Student: The target is an HPr domain-containing protein from Paenibacillaceae: MSGIGTKEIIDINRTASGFESSIVLHAGGRCIDVKSILGLTVTLVRDECYTLEIHGPDEVDAAVALLDAFAAAGLRVRMK

The starting nanobody is: EVQLVESGGGLVQAGGSLRLSCVASGISSLSDSMAWYRQPPGNERDWVATIIGDSAGYADSVKGRFTVSRDNAKNTLYLQMNSLEPEDTATYYCWDYERWIWGQGTLVTVSS

In silico complex, binder last:
Amino acid sequence: MSGIGTKEIIDINRTASGFESSIVLHAGGRCIDVKSILGLTVTLVRDECYTLEIHGPDEVDAAVALLDAFAAAGLRVRMK
Amino acid sequence: EVQLVESGGGLVQAGGSLRLSCVASGISSLSDSMAWYRQPPGNERDWVATIIGDSAGYADSVKGRFTVSRDNAKNTLYLQMNSLEPEDTATYYCWDYERWIWGQGTLVTVSS
Repeated sequence: MSGIGTKEIIDINRTASGFESSIVLHAGGRCIDVKSILGLTVTLVRDECYTLEIHGPDEVDAAVALLDAFAAAGLRVRMK
Repeated sequence: EVQLVESGGGLVQAGGSLRLSCVASGISSLSDSMAWYRQPPGNERDWVATIIGDSAGYADSVKGRFTVSRDNAKNTLYLQMNSLEPEDTATYYCWDYERWIWGQGTLVTVSS
């Protein structure tokens, strides 16, 4: 199963960057700041389910937006 | 086998209300994060609402008119749709982000 492409990563990163909350993806034991495009250079694959952790003043809006963005990229995620 | 089955769709006049249900079978509990999407005739599937635990978010076009809720004892996700408009005409699907499954859809037609 191949990972996602650059477009999907950019779309996820831009979505995350619109929120004040901290947005962290837990992938393979690593904590990745979704607002950091360099942090998102790791390979994400469609047959794993990753965990999103979101905290901040707009965390519900951010979680909703990020769940949709990851789904649009073909990635399974759950909220922490 | 895990399945999501939507129901409650039908023909309704503009200004009316419907409540959609999405029943999950083959599992002991709903996923914490679930959503409603809709596909208008001849168009792409659009996001409508997402529920995360007891918190929810909505597309701008449905805010204040639609409410998503859950009954974990019945493994059922609901969408209460009020003040329906012809633009709400679509097949409505429930979606499980974690399990990566769609329901079969239920058609809602809003007539003027």

Tutor: All structures and binding effects here are a model's predictions, presumably reasonable but not measured.

Student: Numbering each chain sequentially, what happens with the nanobody's serine 55 to glycine, glycine 57 to proline, tyrosine 97 to lysine and glutamate 98 to lysine?

Tutor: Predicted affinity decreases sharply, and no reliable pose emerges. In the starting design, CDR3's Tyr97 lies against the target's Leu67 and Ala71, while Glu98 forms a salt bridge with target Arg78. Lysine could repel that arginine, though any of the four replacements may contribute.

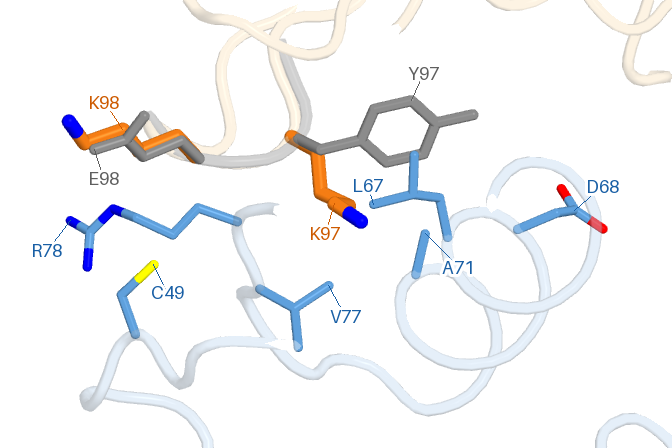
Tyrosine 97 and glutamate 98 to lysine near target Leu67, Ala71 and Arg78, with old side chains gray, new ones orange and target residues blue. Throughout, dashed lines are the polar contacts of just the one model drawn; some don't hold up in repeat predictions, and the text doesn't count them.

Student: What about aspartate 32 to asparagine, serine 33 to arginine, aspartate 54 to glutamate and arginine 99 to leucine?

Tutor: These are predicted to be strongly deleterious, leaving the placement uncertain. Only Ser33, in CDR1, has a substantial contact to lose, with target Leu67. A long, charged arginine may fit poorly there.

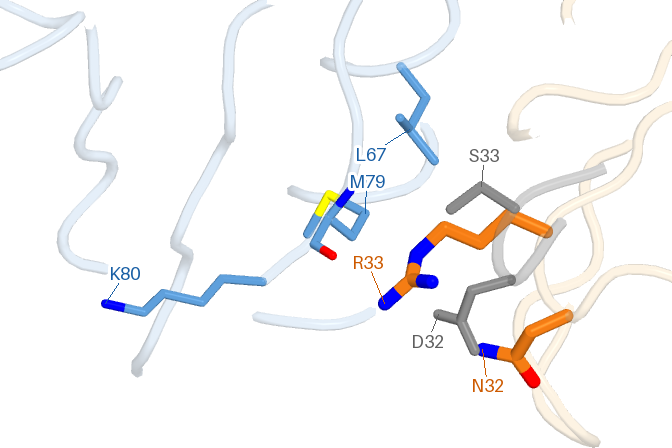
Serine 33 to arginine and aspartate 32 to asparagine, near target Leu67 and Met79.

Student: And serine 33 to asparagine, serine 55 to lysine, arginine 99 to leucine and tryptophan 100 to tyrosine?

Tutor: Predicted affinity increases, making this candidate the current lead. Asn33 keeps the Leu67 contact and hydrogen bonds to the target's Met79 backbone. Lys55, in CDR2, adds a salt bridge with target Glu59. Tyr100 covers the same target patch as tryptophan, Ala71 and the Gly74 to Arg76 loop, while adding a hydrogen bond to Ala71's backbone. Leu99, like arginine, only grazes Arg76. The credit cannot be divided among them.

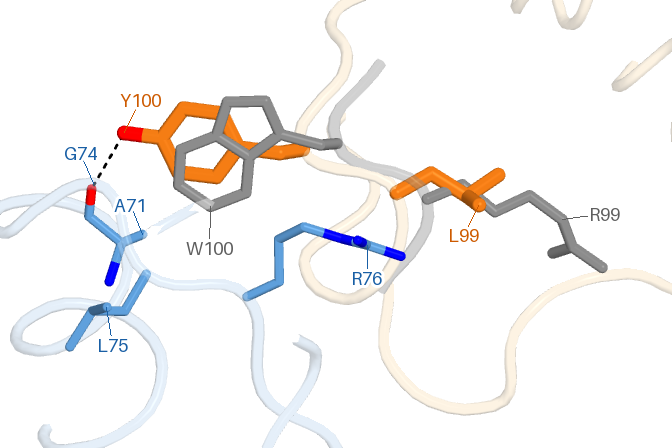
Tryptophan 100 to tyrosine and arginine 99 to leucine, beside target Ala71 and Arg76.

Student: From there, how about lysine 55 to arginine, glycine 57 to tyrosine, tyrosine 97 to methionine and tyrosine 100 to phenylalanine?

Tutor: Predicted affinity falls steeply, with no dependable complex. Phenylalanine lacks the hydroxyl for bonding to Ala71, methionine removes a ring from Leu67, and tyrosine at 57 may crowd the target's helix.

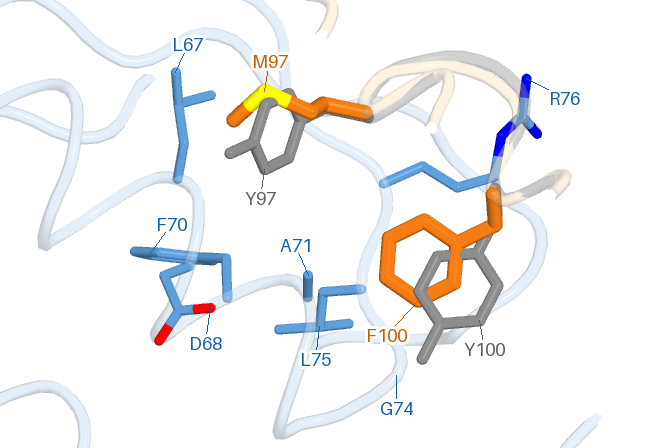
Tyrosine 100 to phenylalanine and tyrosine 97 to methionine, near target Leu67 and Ala71.

Student: What does glycine 57 to alanine do alone?

Tutor: It is predicted to be beneficial and joins the current lead. Both residues merely brush target Val60 and Val64, but new hydrogen bonds appear elsewhere, from Asn33 to the target's Val77 backbone and from Tyr97 to target Asp68. Less flexible than glycine, alanine may steady CDR2.

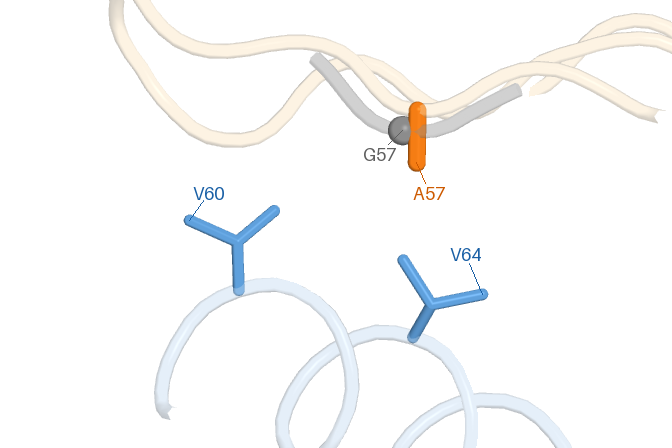
Glycine 57 to alanine, beside target Val60 and Val64.

Student: And threonine 50 to valine?

Tutor: Predicted affinity drops greatly, and the pose becomes uncertain. Thr50, in CDR2, rests on target Val64, which ought to suit a similarly sized, nonpolar valine. The contacts do not explain this result.

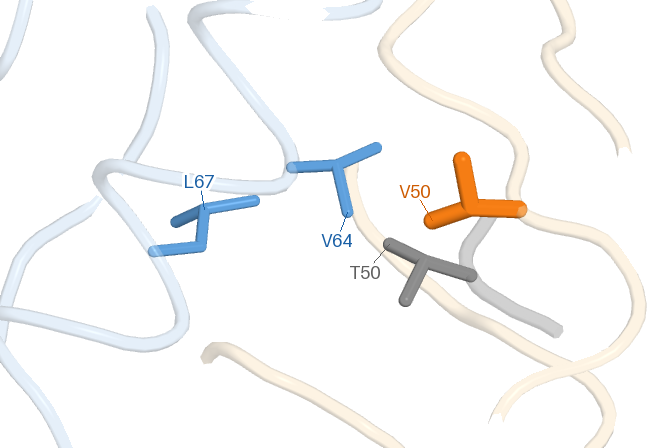
Threonine 50 to valine, near target Val64 and Leu67.

Student: What of tyrosine 97 to tryptophan with glutamate 98 to alanine?

Tutor: The pair is predicted to be highly deleterious, with no settled binding mode. Alanine cannot form the Arg78 salt bridge, and tryptophan puts a larger ring where tyrosine fits against Leu67 and bonds to Asp68.

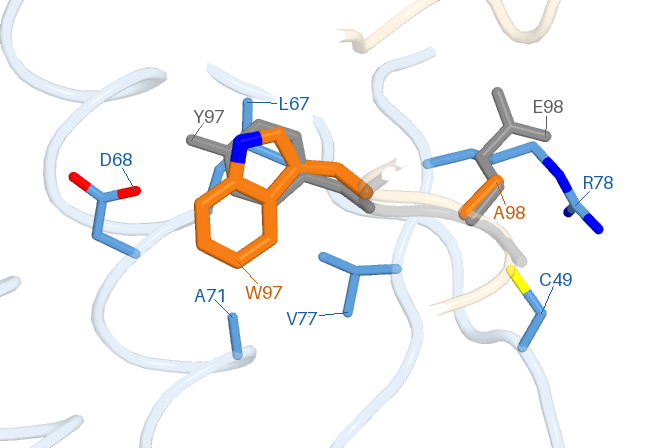
Tyrosine 97 to tryptophan and glutamate 98 to alanine, near target Leu67, Asp68 and Arg78.

Student: How does tyrosine 97 to valine fare?

Tutor: Predicted affinity decreases greatly, and the nanobody finds no clear position. This single replacement shows that Tyr97 matters in the model. Valine is hydrophobic but has no hydroxyl, and is probably too short to span Leu67 and Ala71.

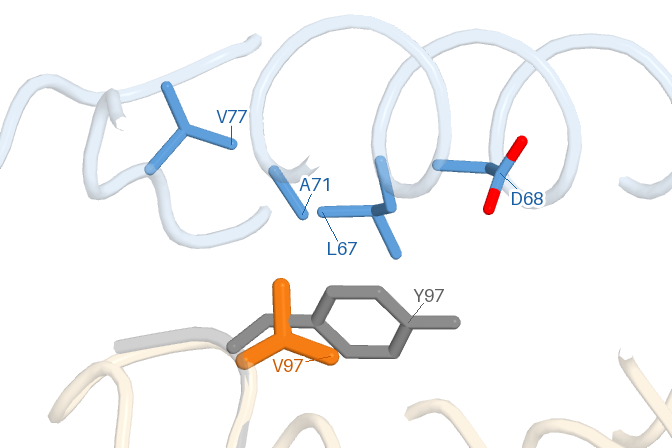
Tyrosine 97 to valine, facing target Leu67, Asp68 and Ala71.

Student: What about lysine 55 to aspartate, alanine 56 to proline, alanine 57 to isoleucine and tyrosine 97 to glycine?

Tutor: They are predicted to be strongly deleterious, without a trustworthy pose. Glycine removes the ring at 97, aspartate puts a negative charge where lysine pairs with Glu59, and the other two could distort CDR2.

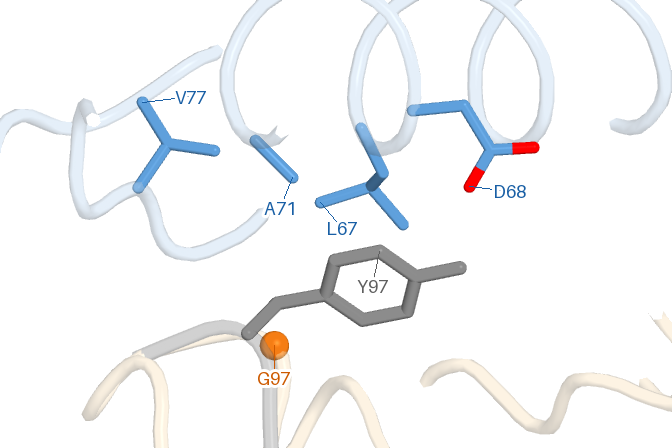
Tyrosine 97 to glycine, near target Leu67 and Ala71.

Student: And asparagine 33 to glutamine with tyrosine 100 to phenylalanine?

Tutor: Predicted affinity decreases, though the pose holds. Gln33 keeps asparagine's backbone bonds to Val77 and Met79. Phe100 covers the same patch but loses the bond to Ala71, and Glu98 loses contact with target Cys49. The missing hydroxyl is a plausible cause, though it is not isolated.

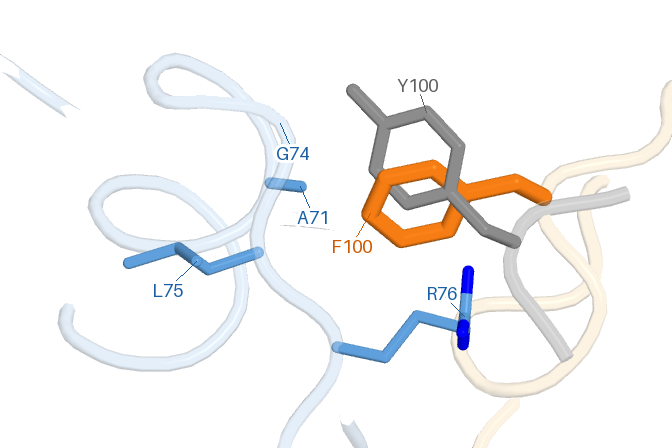
Tyrosine 100 to phenylalanine, against target Ala71, Gly74, Leu75 and Arg76.

Student: What happens with asparagine 33 to glutamine, threonine 50 to asparagine, leucine 99 to tyrosine and tyrosine 100 to arginine?

Tutor: Predicted affinity plunges, and no convincing complex forms. Arginine trades the ring at 100 for a positive charge near target Arg76, while asparagine may be too polar against Val64.

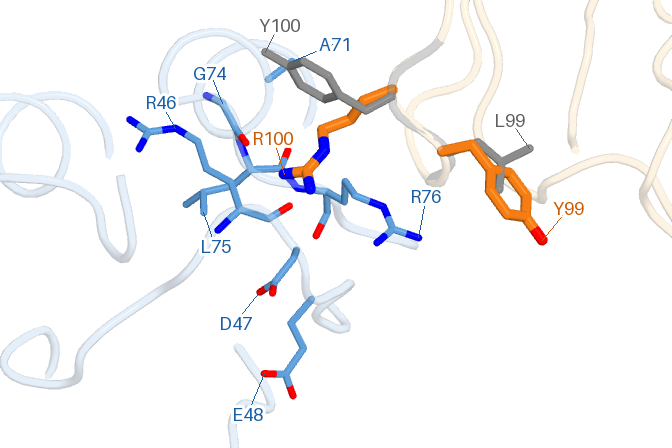
Tyrosine 100 to arginine and leucine 99 to tyrosine, near target Ala71 and Arg76.

Student: And serine 31 to threonine, lysine 55 to arginine, alanine 57 to leucine and tyrosine 100 to phenylalanine?

Tutor: This candidate is predicted to be strongly deleterious, although it still docks. Position 31 stays off the target, Arg55 preserves the Glu59 salt bridge, and Leu57 presses on target Asp61 and Val64. However, the hydrogen bonds from position 100 to Ala71 and from Asn33 to Val77 disappear, perhaps outweighing the added packing.

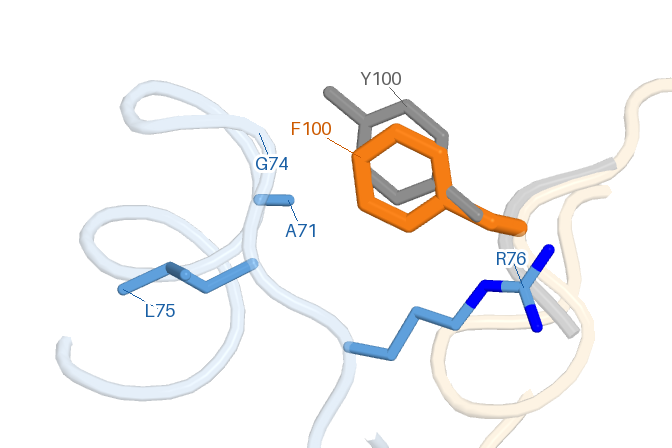
Tyrosine 100 to phenylalanine, beside target Ala71 and Leu75.

Student: How about asparagine 33 to arginine with alanine 57 to glycine?

Tutor: Predicted affinity decreases sharply, leaving the pose unresolved. Glycine undoes an earlier gain, and arginine is probably too long to reproduce Asn33's bonds to the target strand at Val77 and Met79.

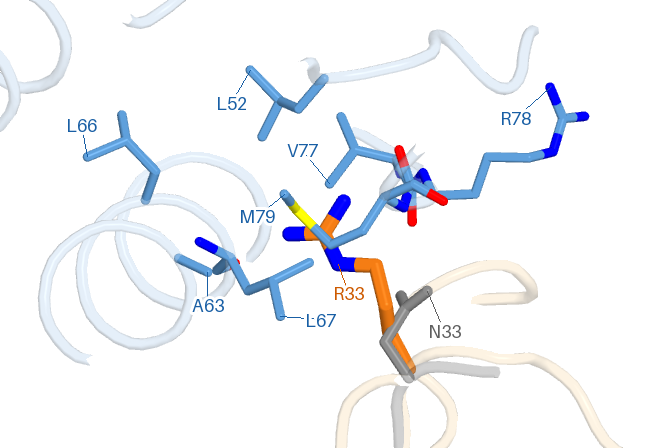
Asparagine 33 to arginine, near target Leu67, Val77 and Met79.

Student: What about threonine 50 to valine with tryptophan 95 to phenylalanine?

Tutor: Predicted affinity increases greatly, and this becomes the current lead. Val50 sits on Val64 as threonine does, and CDR3's Phe95 settles against Ala71, which tryptophan hardly reaches. Tyr97 exchanges its Asp68 bond for a backbone bond with Val77, while Asn33 lets go of Leu67 and Val77. In the framework, Trp47 now meets Asp68, though Asp46 also nears that like charge.

Since Val50 alone is predicted to be deleterious, Phe95 makes the difference, perhaps because a smaller ring lets the nanobody reseat. Whether Phe95 needs Val50 is unknown.

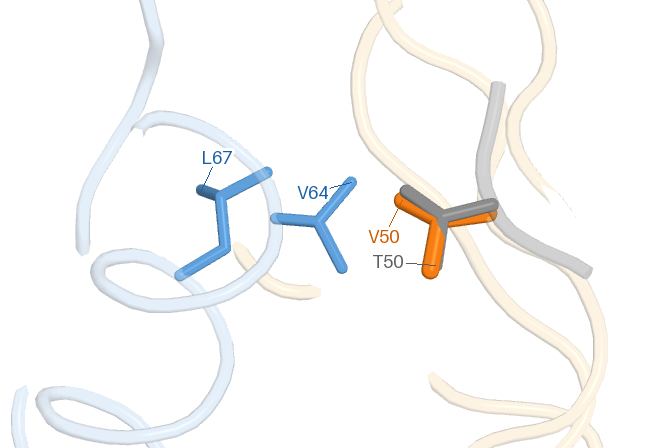
Threonine 50 to valine, beside target Val64 and Leu67.

Student: From that lead, what do tyrosine 97 to glutamate and glutamate 98 to threonine do?

Tutor: They are predicted to be highly deleterious, with no credible pose. Moving the acid by one position likely sacrifices the Arg78 salt bridge and puts a charge against nonpolar Leu67 and Ala71.

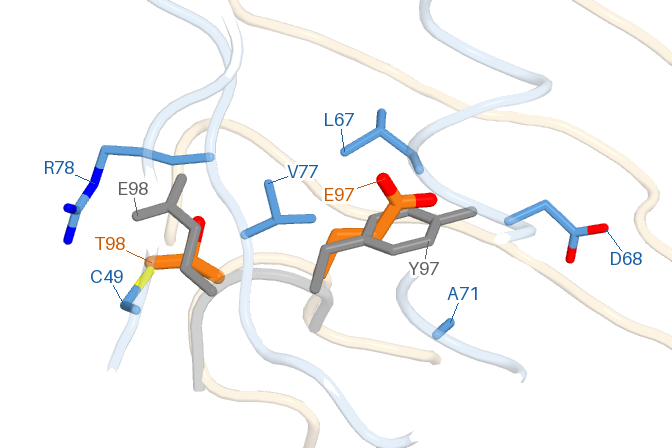
Tyrosine 97 to glutamate and glutamate 98 to threonine, near target Leu67, Ala71 and Arg78.

Student: And valine 50 to tyrosine, alanine 57 to asparagine, glutamate 98 to leucine and tyrosine 100 to glutamine?

Tutor: Predicted affinity falls heavily, and the docking is unreliable. The charge facing Arg78 and the ring covering the target loop both go, while tyrosine at 50 may crowd Val64.

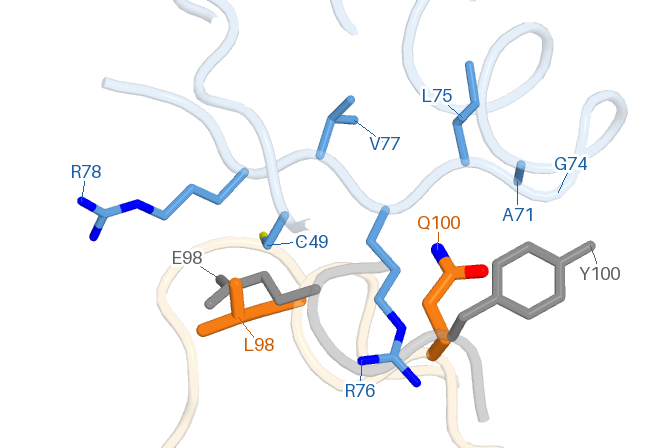
Tyrosine 100 to glutamine and glutamate 98 to leucine, near target Ala71, Arg76 and Arg78.

Student: What of glutamate 98 to glutamine with leucine 99 to tryptophan?

Tutor: The pair is predicted to be strongly deleterious, though a pose remains. Gln98 loses both the Arg78 salt bridge and the backbone bond to Arg76, and Trp99 makes no lasting contact. Asn33 regains Leu67 but loses its Met79 bond. Glutamine has nearly glutamate's shape, which suggests that the charge matters.

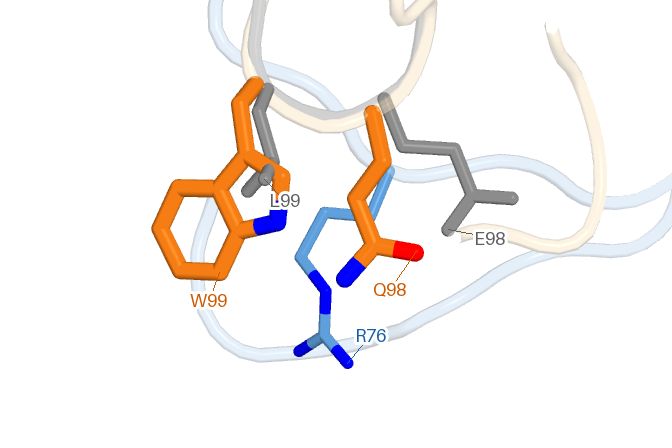
Glutamate 98 to glutamine and leucine 99 to tryptophan, near target Arg76.

Student: And glutamate 98 to glutamine with tyrosine 100 to tryptophan?

Tutor: Predicted affinity decreases sharply, with no well-defined pose. Tryptophan covers this patch in the starting design but lacks tyrosine's bond to Ala71, and glutamine again removes the charge that pairs with Arg78.

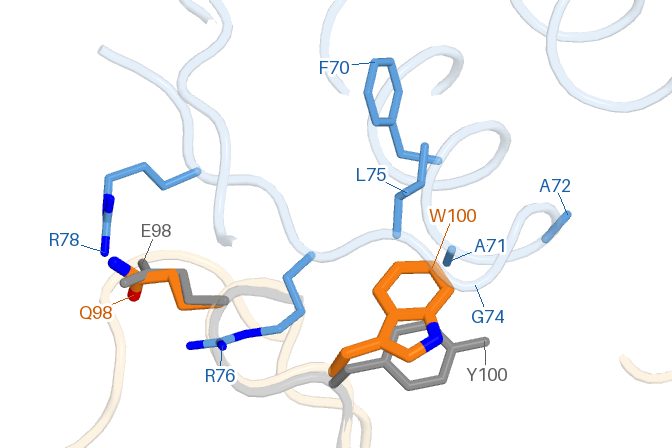
Tyrosine 100 to tryptophan and glutamate 98 to glutamine, near target Ala71, Arg76 and Arg78.

Student: Which design is best overall, and what does this target want?

Tutor: The best carries Asn33, Val50, Lys55, Ala57, Phe95, Leu99 and Tyr100, with a confidently modelled interface and predicted affinity far above the start: EVQLVESGGGLVQAGGSLRLSCVASGISSLSDNMAWYRQPPGNERDWVAVIIGDKAAYADSVKGRFTVSRDNAKNTLYLQMNSLEPEDTATYYCFDYELYIWGQGTLVTVSS

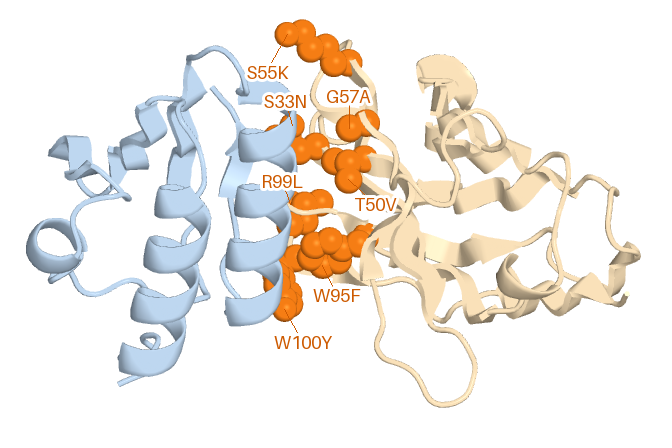
The final complex, with the target pale blue, the nanobody pale orange and the replaced side chains as orange spheres.

Tutor: The predictions favor nonpolar cover along the target's helix, from Ala63 to Ala71, supplied by the nanobody's Trp47, Val50, Ile52, Phe95 and Tyr97, with Val50 favored only alongside Phe95. Around it they favor polar partners: Glu98 for target Arg78, Lys55 for Glu59, Tyr37 for Asp68, Asn33 for the Met79 backbone, and Tyr100 to bond with Ala71 and cover the neighboring loop. Alanine suits position 57.

They disfavor replacing Tyr97 or Tyr100, removing the charge at 98, putting arginine at 33 and adding bulk at 57. The evidence is firmest for Tyr97, Ala57 and Phe95, since the other replacements mostly come in groups.